# Nanobody edits against an NIL domain-containing protein from Pseudomonadota

Target, NIL domain-containing protein (the sequence may be one domain of it): MNFKECQEKTKSSIIKVSDKGSTHATFLNKENFSYTVVKFDGCVVKNAIACDWIIEKAGVGRLVVELKGSDVDHAAEQIAAALRFLQEKGLKDLKVAALIICSRYPSIDTKVQRIKQRLARDYRAPVTVKTDGRNLVFDKLLKF

Starting nanobody, numbered straight through from its first residue: EVQLVESGGGLVQAGGSLRLSCVASGITISNSFMAWYRQPPGNERDWVATIWGSRTTYADSVKGRFTVSRDNAKNTLYLQMNSLEPEDTATYYCWDVSKNIWGQGTLVTVSS

Folding the sequences together gives this model.
């Protein structure tokens, strides 16, 4: 996977992605594994529906990330577009999952569960929805 | 108990070959998401190869020279390393990624 100017390779002890506002997600990397962080919306994909970031842990998995997902249905469509993009590029050699960071915690309702079921069915991608993206453990989000 | 044990490391001249083994006990690795990593002296661990079912993938630096495989009957993961270069000098670890179990490592030294 090589997206040239839209990516950064890093072994930092903390992997961070953010939107232009204050929303961010951080992933603990105390053993300094290699990651590739891809700015998807506004770089790889322009003028189309897209999630914010794709994060790859070398040899392990890819995580599609949407920050500021205040509308869970819209965030789900952004995630689906990114997952479809990975499939169309033949990028299915590693585990794939999704992360949505919402500005407000969605209530325990059938909408969130239906979105998770749909994305798992269509893309074999577990979905994690959180209001706090700090100090995540990347491998746990892959749900092996 | 549960462990992964690597073997097959040693001193080899550049251009040579080695086959590393990773024997699992206390767990079955036949369908596990497994990887080889290496740690060069004084550096962080680097990914080498991953096997998951029939799928294999390799770091660019080893593609075409290294082959990962699995023998389910022997519960053993292999790394065949050909055309070895001094830059391949490292301690090699096998990792059951899904269960988060690491082996203790086997040292490979490639001399010119």
């Amino acid at each position: 996977m090589n997206f040239k100017e839209c990516q950064e390779k890093t072994k930092s002890s903390i992997i961070k992605v953010s939107d232009k506002g204050s929303t961010h997600a951080t992933f603990l990397n105390k053993e300094n594994f290699s990651y590739t962080v891809v700015k998807f919306d506004g770089c790889v994909v322009k003028n189309a529906i897209a999630c914010d970031w794709i994060i790859e842990k070398a040899g392990v998995g890819r995580l599609v990330v949407e920050l500021k997902g205040s509308d869970v249905d819209h965030a789900a469509e952004q995630i689906a577009a990114a997952l479809r993009f990975l499939q169309e590029k033949g990028l299915k050699d590693l585990k794939v999952a999704a992360l949505i960071i919402c500005s407000r915690y969605p209530s325990i309702d059938t909408k969130v569960q239906r979105i998770k079921q749909r994305l798992a069915r269509d893309y074999r991608a577990p979905v994690t929805v959180k209001t706090d993206g700090r100090n995540l453990v990347f491998d746990k989000l892959l749900k092996f | 108990e549960v462990q992964l044990v690597e073997s097959g490391g040693g001193l080899v001249q550049a251009g040579g070959s080695l086959r590393l083994s990773c024997v699992a006990s206390g767990i079955t690795i036949s369908n596990s998401f497994m990887a080889w990593y290496r740690q060069p002296p004084g550096n962080e661990r680097d990914w080498v190869a991953t096997i998951w079912g029939s799928r294999t993938t390799y770091a660019d630096s080893v593609k075409g020279r290294f082959t990962v495989s699995r023998d389910n009957a022997k519960n053993t993961l292999y790394l065949q390393m050909n055309s070895l270069e001094p830059e391949d000098t490292a301690t090699y670890y096998c990792w059951d990624v899904s269960k988060n179990i690491w082996g203790q490592g086997t040292l490979v030294t490639v001399s010119s």

Every structure and every binding outcome described here is computed, not measured in a laboratory.

## CDR3 and CDR2 along the target's Phe144 and Lys95

The first design carries the edit S98K. Binder Ser98 sits in CDR3, where it rests against the target's Phe144, and lysine replaces this small polar residue with a long, positively charged one. Predicted binding is essentially unchanged, so the starting sequence remains the template, meaning the best design so far. Lys98 still lies against Phe144, and Thr50 in CDR2 gains a contact with the target's Gly59. The likely reading is that lysine's aliphatic portion replaces the serine contact without adding much.

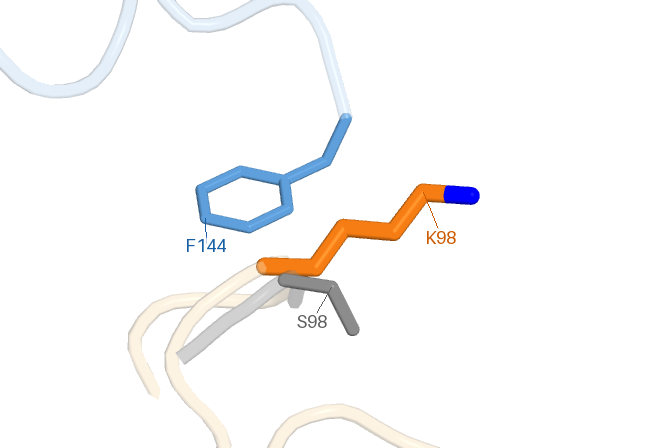
S98K beside the target's Phe144, with the old side chain in gray, the new one in orange and the target in blue. Here and below, any dashes link polar atoms that lie close in one sampled model; only those that persist from model to model count as bonds in the text.

The next design joins two edits, R55S in CDR2 and S98N in CDR3. In the template, Arg55 makes only marginal contact with the target's Lys92, while Ser98 lies against Phe144. Serine removes the charge and most of the length at position 55; asparagine adds a polar amide at 98. The pair ranks far lower, and the template stands. The model offers no binding arrangement reliable enough to interpret, so the contacts cannot explain the loss or divide it between the two edits.

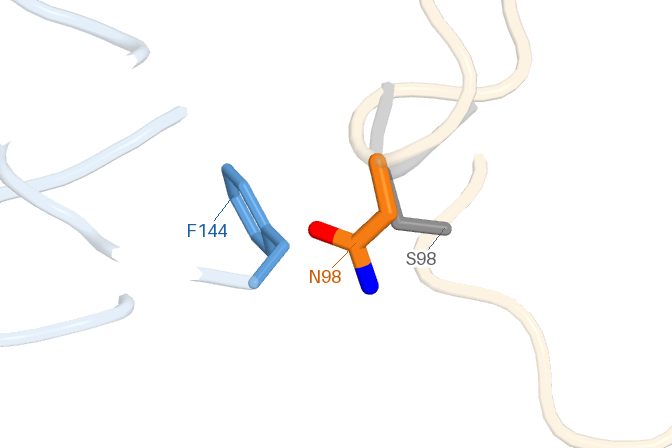
S98N, laid onto the earlier design's pose, beside the target's Phe144.

W52Q changes a single CDR2 residue. Trp52 spreads its aromatic surface over the target's Lys95, and glutamine is smaller, polar and not aromatic. Predicted affinity falls steeply, and the edit is dropped. No trustworthy pose comes with it, but a plausible inference is that glutamine cannot replace the broad contact surface of tryptophan.

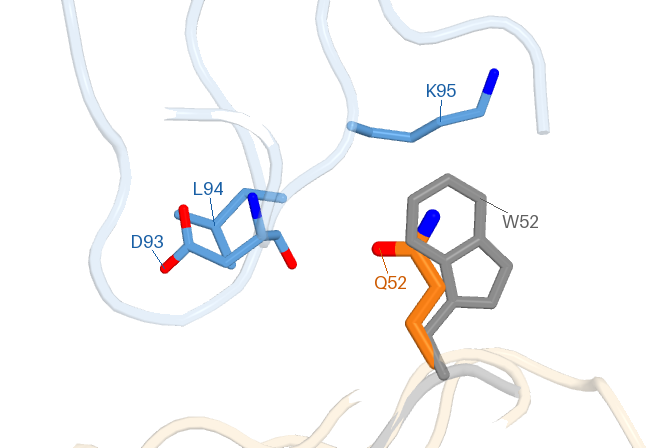
W52Q, laid onto the earlier design's pose, near the target's Asp93, Leu94 and Lys95.

V97N turns to the middle of CDR3. Val97 is a nonpolar residue in contact with two nonpolar target residues, Val60 and Phe144, and asparagine is similar in size but polar. By the score this design is far inferior to the template, which is kept. The predicted complex is again too uncertain to read contacts from. The loss would fit the cost of placing a polar amide against a greasy patch.

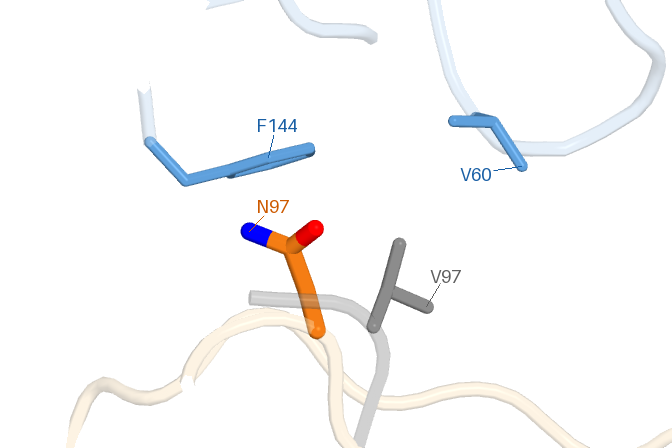
V97N, laid onto the earlier design's pose, beside the target's Val60 and Phe144.

W52R returns to the tryptophan that covers Lys95, this time with a long, positively charged replacement. The design ranks lower, a plain loss though not among the steepest, and the template does not change. Here the interface can be read: the Arg52 side chain hydrogen-bonds to the backbone of the target's Leu94, but the hydrogen bond between binder Thr57 and the target's Asp93 disappears. One new polar contact probably does not repay the lost aromatic surface, particularly with positively charged Lys92 and Lys95 nearby.

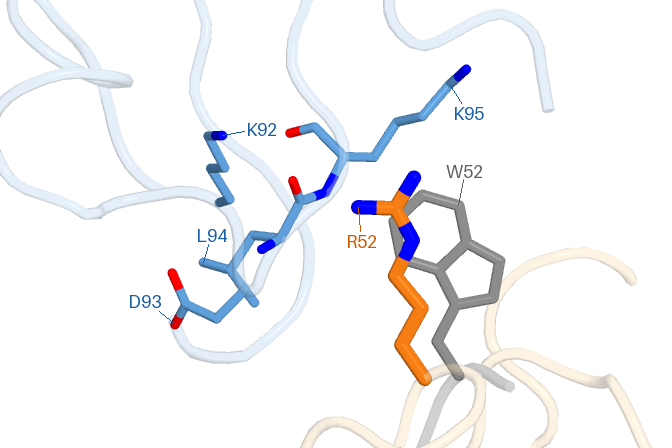
W52R near the target's Lys92, Asp93, Leu94 and Lys95.

Two CDR2 edits come together in the following design, W52L and T57S. Trp52 covers Lys95, and Thr57 hydrogen-bonds to Asp93. Leucine stays nonpolar but is smaller and lacks the aromatic ring; serine keeps a hydroxyl and loses a methyl group. Predicted binding is severely reduced, and neither edit is carried forward. With no dependable pose, the share of each edit is unknown, although leucine's smaller, non-aromatic surface may well contribute.

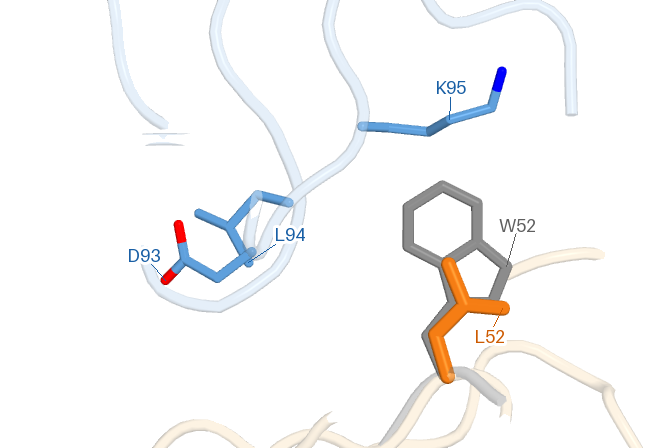
W52L, laid onto the earlier design's pose, near the target's Asp93, Leu94 and Lys95.

## CDR1 at position 33

F33Q replaces a large aromatic residue with a polar amide. Binder Phe33 lies in CDR1 and touches the target's Val60 and Phe144. The edit brings a predicted gain, and the F33Q design becomes the new template. The Gln33 side chain hydrogen-bonds to the backbone of the target's Gly59, Val60 and Lys95 while still touching Phe144. Around it, Thr50 gains contact with Leu94, and Arg55 with Lys92 and Asp93. The improvement probably reflects glutamine's ability to pair with polar backbone groups that phenylalanine cannot satisfy.

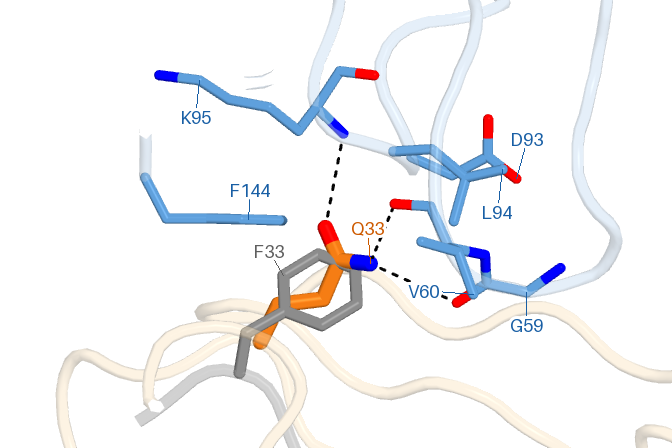
F33Q near the target's Gly59, Val60, Asp93, Leu94, Lys95 and Phe144.

Q33M tests the same position with a flexible, nonpolar side chain of similar length. What is at stake is the set of hydrogen bonds from Gln33 to the backbone of Gly59, Val60 and Lys95, along with its contact with Phe144. The methionine design ranks far lower, so Gln33 stays in the template. Met33 touches Val60 and Phe144, much as the original phenylalanine did, but the hydrogen bonds are gone, as are the contacts of Thr50 with Leu94 and of Arg55 with Lys92 and Asp93. Hydrophobic contact alone seems a poor substitute for hydrogen bonding here.

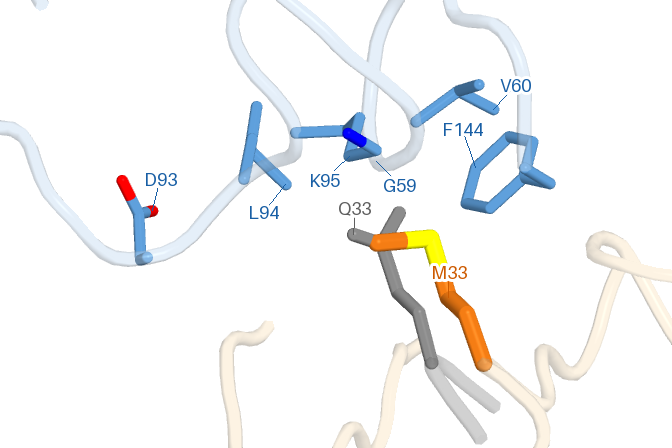
Q33M near the target's Gly59, Val60, Asp93, Leu94, Lys95 and Phe144.

## CDR2 and CDR3 around Asp93 and Phe144

T57N and S98D are made together on the Gln33 template. Thr57 both hydrogen-bonds to the target's Asp93 and lies against it; Ser98 touches Phe144. Asparagine swaps a hydroxyl for an amide, and aspartate brings a negative charge. A large predicted loss follows, and both edits are discarded. The modelled interface is not dependable, so the cause stays open, though a charged aspartate has little to gain from the nonpolar ring of Phe144.

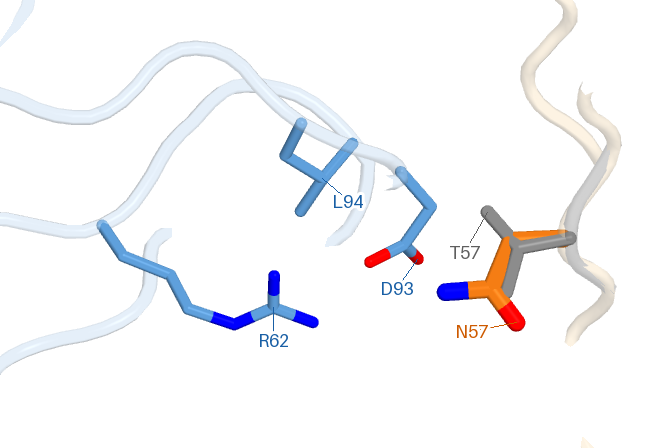
T57N, laid onto the earlier design's pose, near the target's Arg62, Asp93 and Leu94.

S98K is now tried again, with glutamine rather than phenylalanine at position 33. Ser98 still rests against Phe144. In this setting predicted affinity drops sharply, and serine is retained. Lys98 keeps the contact with Phe144, yet Gln33 loses its hydrogen bond to the backbone of Lys95, and Thr50 loses contact with Leu94. The longer, charged side chain may disturb the arrangement that Gln33 depends on, which would explain why the same edit was neutral before.

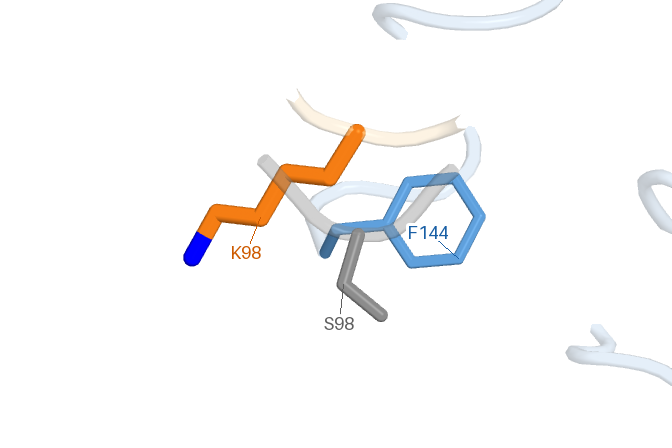
S98K on the Gln33 template, beside the target's Phe144.

Another CDR3 design combines W95R with V97I. Trp95 touches the target's Val60, and Val97 touches Val60 and Phe144. Arginine exchanges a large aromatic surface for a positive charge, whereas isoleucine merely enlarges a nonpolar side chain. Predicted binding is improved, and both edits enter the template. Arg95 forms a salt bridge with the target's Asp139, although it also sits close to Lys57, a like charge. Ile97 keeps both of Val97's contacts. Elsewhere, Tyr37 loses its hydrogen bond to the backbone of Ala58, and Arg55 no longer lies against Lys92. The new salt bridge is a reasonable explanation for the gain, but the two edits are not separated.

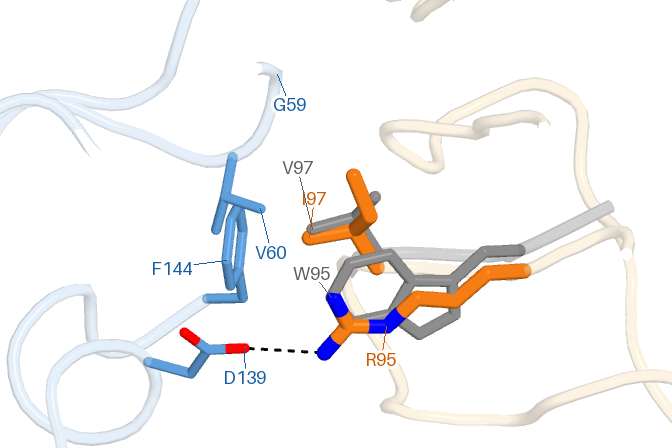
W95R and V97I near the target's Gly59, Val60, Asp139 and Phe144.

S98R puts a long, positively charged residue where Ser98 meets Phe144. By the score the result is far inferior, so serine remains. Arg98 does reach Phe144, but the hydrogen bond from Gln33 to the backbone of Lys95 is lost, as it was with lysine on the Gln33 template. A bulky charged chain again appears to cost more than its contact returns.

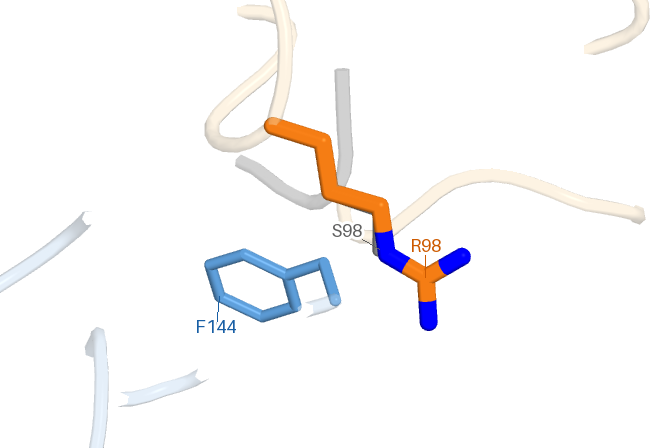
S98R beside the target's Phe144.

## CDR2 over Gly59, Lys92 and Asp93

T50I and T57S are paired in the next design. The Thr50 side chain hydrogen-bonds to the backbone of the target's Gly59 and lies against that residue, while Thr57 now has only slight contact with Asp93 and Leu94. Isoleucine is nonpolar and cannot make the hydrogen bond; serine is a milder change. The design ranks far lower, and the template is kept. The binder settles in a different pose, with Ile50 against the target's Phe33 and Ser57 only grazing that same residue. Loss of the Thr50 hydrogen bond may contribute, but the pair leaves this unsettled.

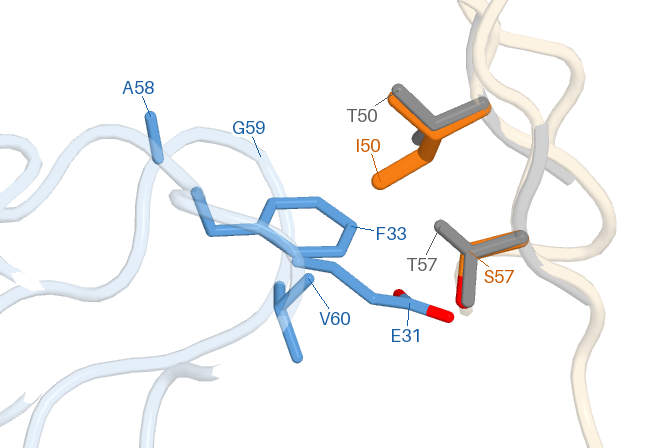
T50I and T57S in the new pose, with the old binder laid onto it, near the target's Glu31, Phe33, Ala58, Gly59 and Val60.

T50I alone isolates one of those edits. Thr50 has the same hydrogen bond and contact with Gly59 to lose. Predicted binding is again greatly reduced, and Thr50 stays. There is no reliable pose to inspect, but the result shows that isoleucine is predicted to be harmful without any change at position 57. The missing hydroxyl is the simplest explanation.

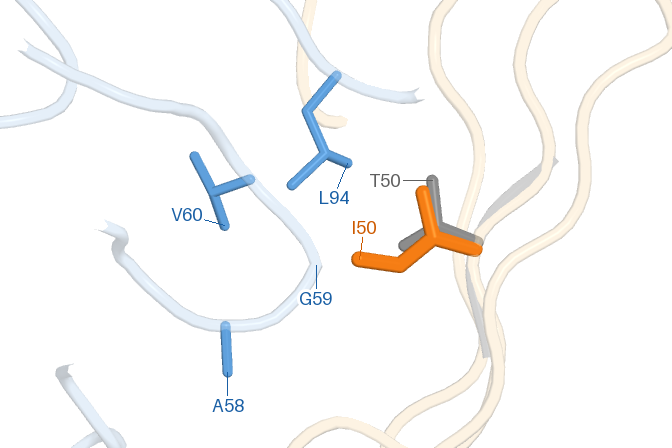
T50I, laid onto the earlier design's pose, near the target's Ala58, Gly59, Val60 and Leu94.

T50V joins T57P in another CDR2 design. Valine closely matches threonine in size but lacks the hydroxyl that bonds to the backbone of Gly59; proline replaces a residue in slight contact with Asp93 and Leu94 with a rigid one. Predicted affinity falls heavily, and the pair is rejected. The binder shifts to another pose, in which Val50 meets Phe144 and Pro57 meets Val60. These nonpolar contacts evidently do not compensate in the score, though the separate effects remain unknown.

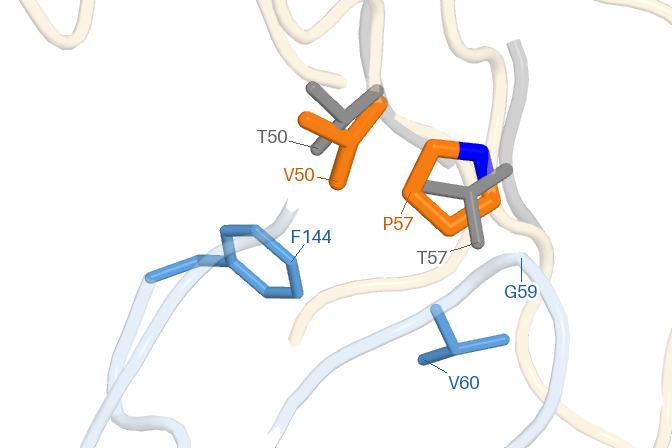
T50V and T57P in the new pose, with the old binder laid onto it, near the target's Gly59, Val60 and Phe144.

R55Y and I97S alter CDR2 and CDR3 at once. The Arg55 side chain hydrogen-bonds to the backbone of the target's Lys92 and lies against Asp93; Ile97 covers Val60 and Phe144. Tyrosine removes the positive charge, and serine gives up most of a nonpolar surface. The outcome is a large predicted loss, leaving the template intact. The pose is too doubtful to assign blame, but small, polar serine is a poor chemical match for Val60 and Phe144.

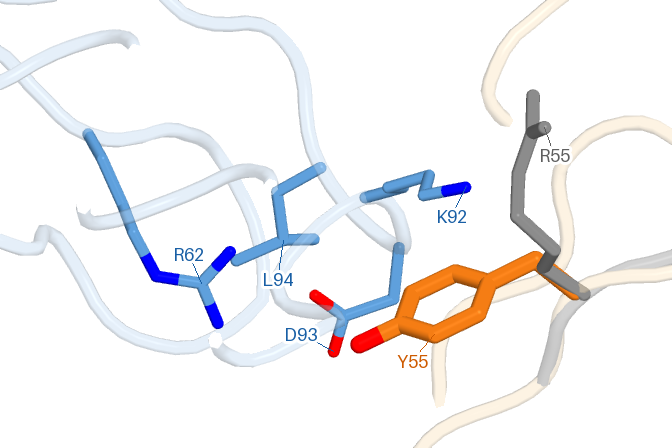
R55Y, laid onto the earlier design's pose, near the target's Arg62, Lys92, Asp93 and Leu94.

T50Y and R55K form another CDR2 pair. Thr50 bonds to the backbone of Gly59, and Arg55 to that of Lys92. Tyrosine retains a hydroxyl but is much larger; lysine retains the positive charge without arginine's broader hydrogen-bonding group. The design ranks far below the template, which is unchanged. No credible pose emerges, so the contacts give no explanation; tyrosine's bulk is one possible cause.

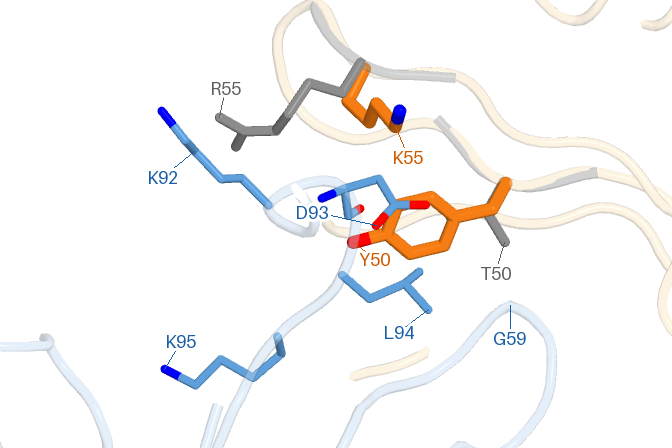
T50Y and R55K, laid onto the earlier design's pose, near the target's Gly59, Lys92, Asp93, Leu94 and Lys95.

## The complete complex

The best design overall carries F33Q, W95R and V97I, and it ranks far higher than the starting nanobody. Its interface is modelled with confidence.

Final nanobody: EVQLVESGGGLVQAGGSLRLSCVASGITISNSQMAWYRQPPGNERDWVATIWGSRTTYADSVKGRFTVSRDNAKNTLYLQMNSLEPEDTATYYCRDISKNIWGQGTLVTVSS

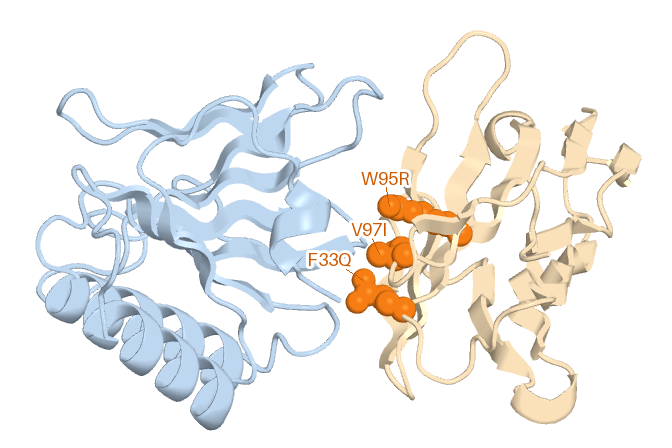
The whole final complex, with the target in pale blue, the binder in pale orange and the side chains that differ from the start as orange spheres.

## What this target wants from a binder

The predictions favor a polar, hydrogen-bonding side chain at binder position 33, where glutamine reaches the backbone of Gly59, Val60 and Lys95; phenylalanine and methionine both score lower. At position 50 they favor threonine, small and able to bond to the backbone of Gly59. Isoleucine fails there on its own, while valine and tyrosine fail only in pairs.

Position 52 calls for the broad aromatic surface of tryptophan across Asp93, Leu94 and Lys95. Glutamine and arginine are each worse alone, and leucine is worse alongside T57S. Position 97 suits a nonpolar side chain against Val60 and Phe144: valine and isoleucine both serve, whereas asparagine alone, and serine in a pair, do not. Arginine at 95 can pair with Asp139, but its benefit is known only together with Ile97, and nearby Lys57 may offset part of it.

Serine at 98 is the safest choice beside Phe144. Lysine is neutral with Phe33 but harmful with Gln33, and arginine is harmful too, so long positive side chains are best avoided there. Arg55 and Thr57 deserve caution, since they were changed only in combinations. The framework contacts, including the salt bridge from Asp46 to the target's Lys11 and the packing of Trp47 on Ala58 and Gly59, were never edited, so their importance remains untested.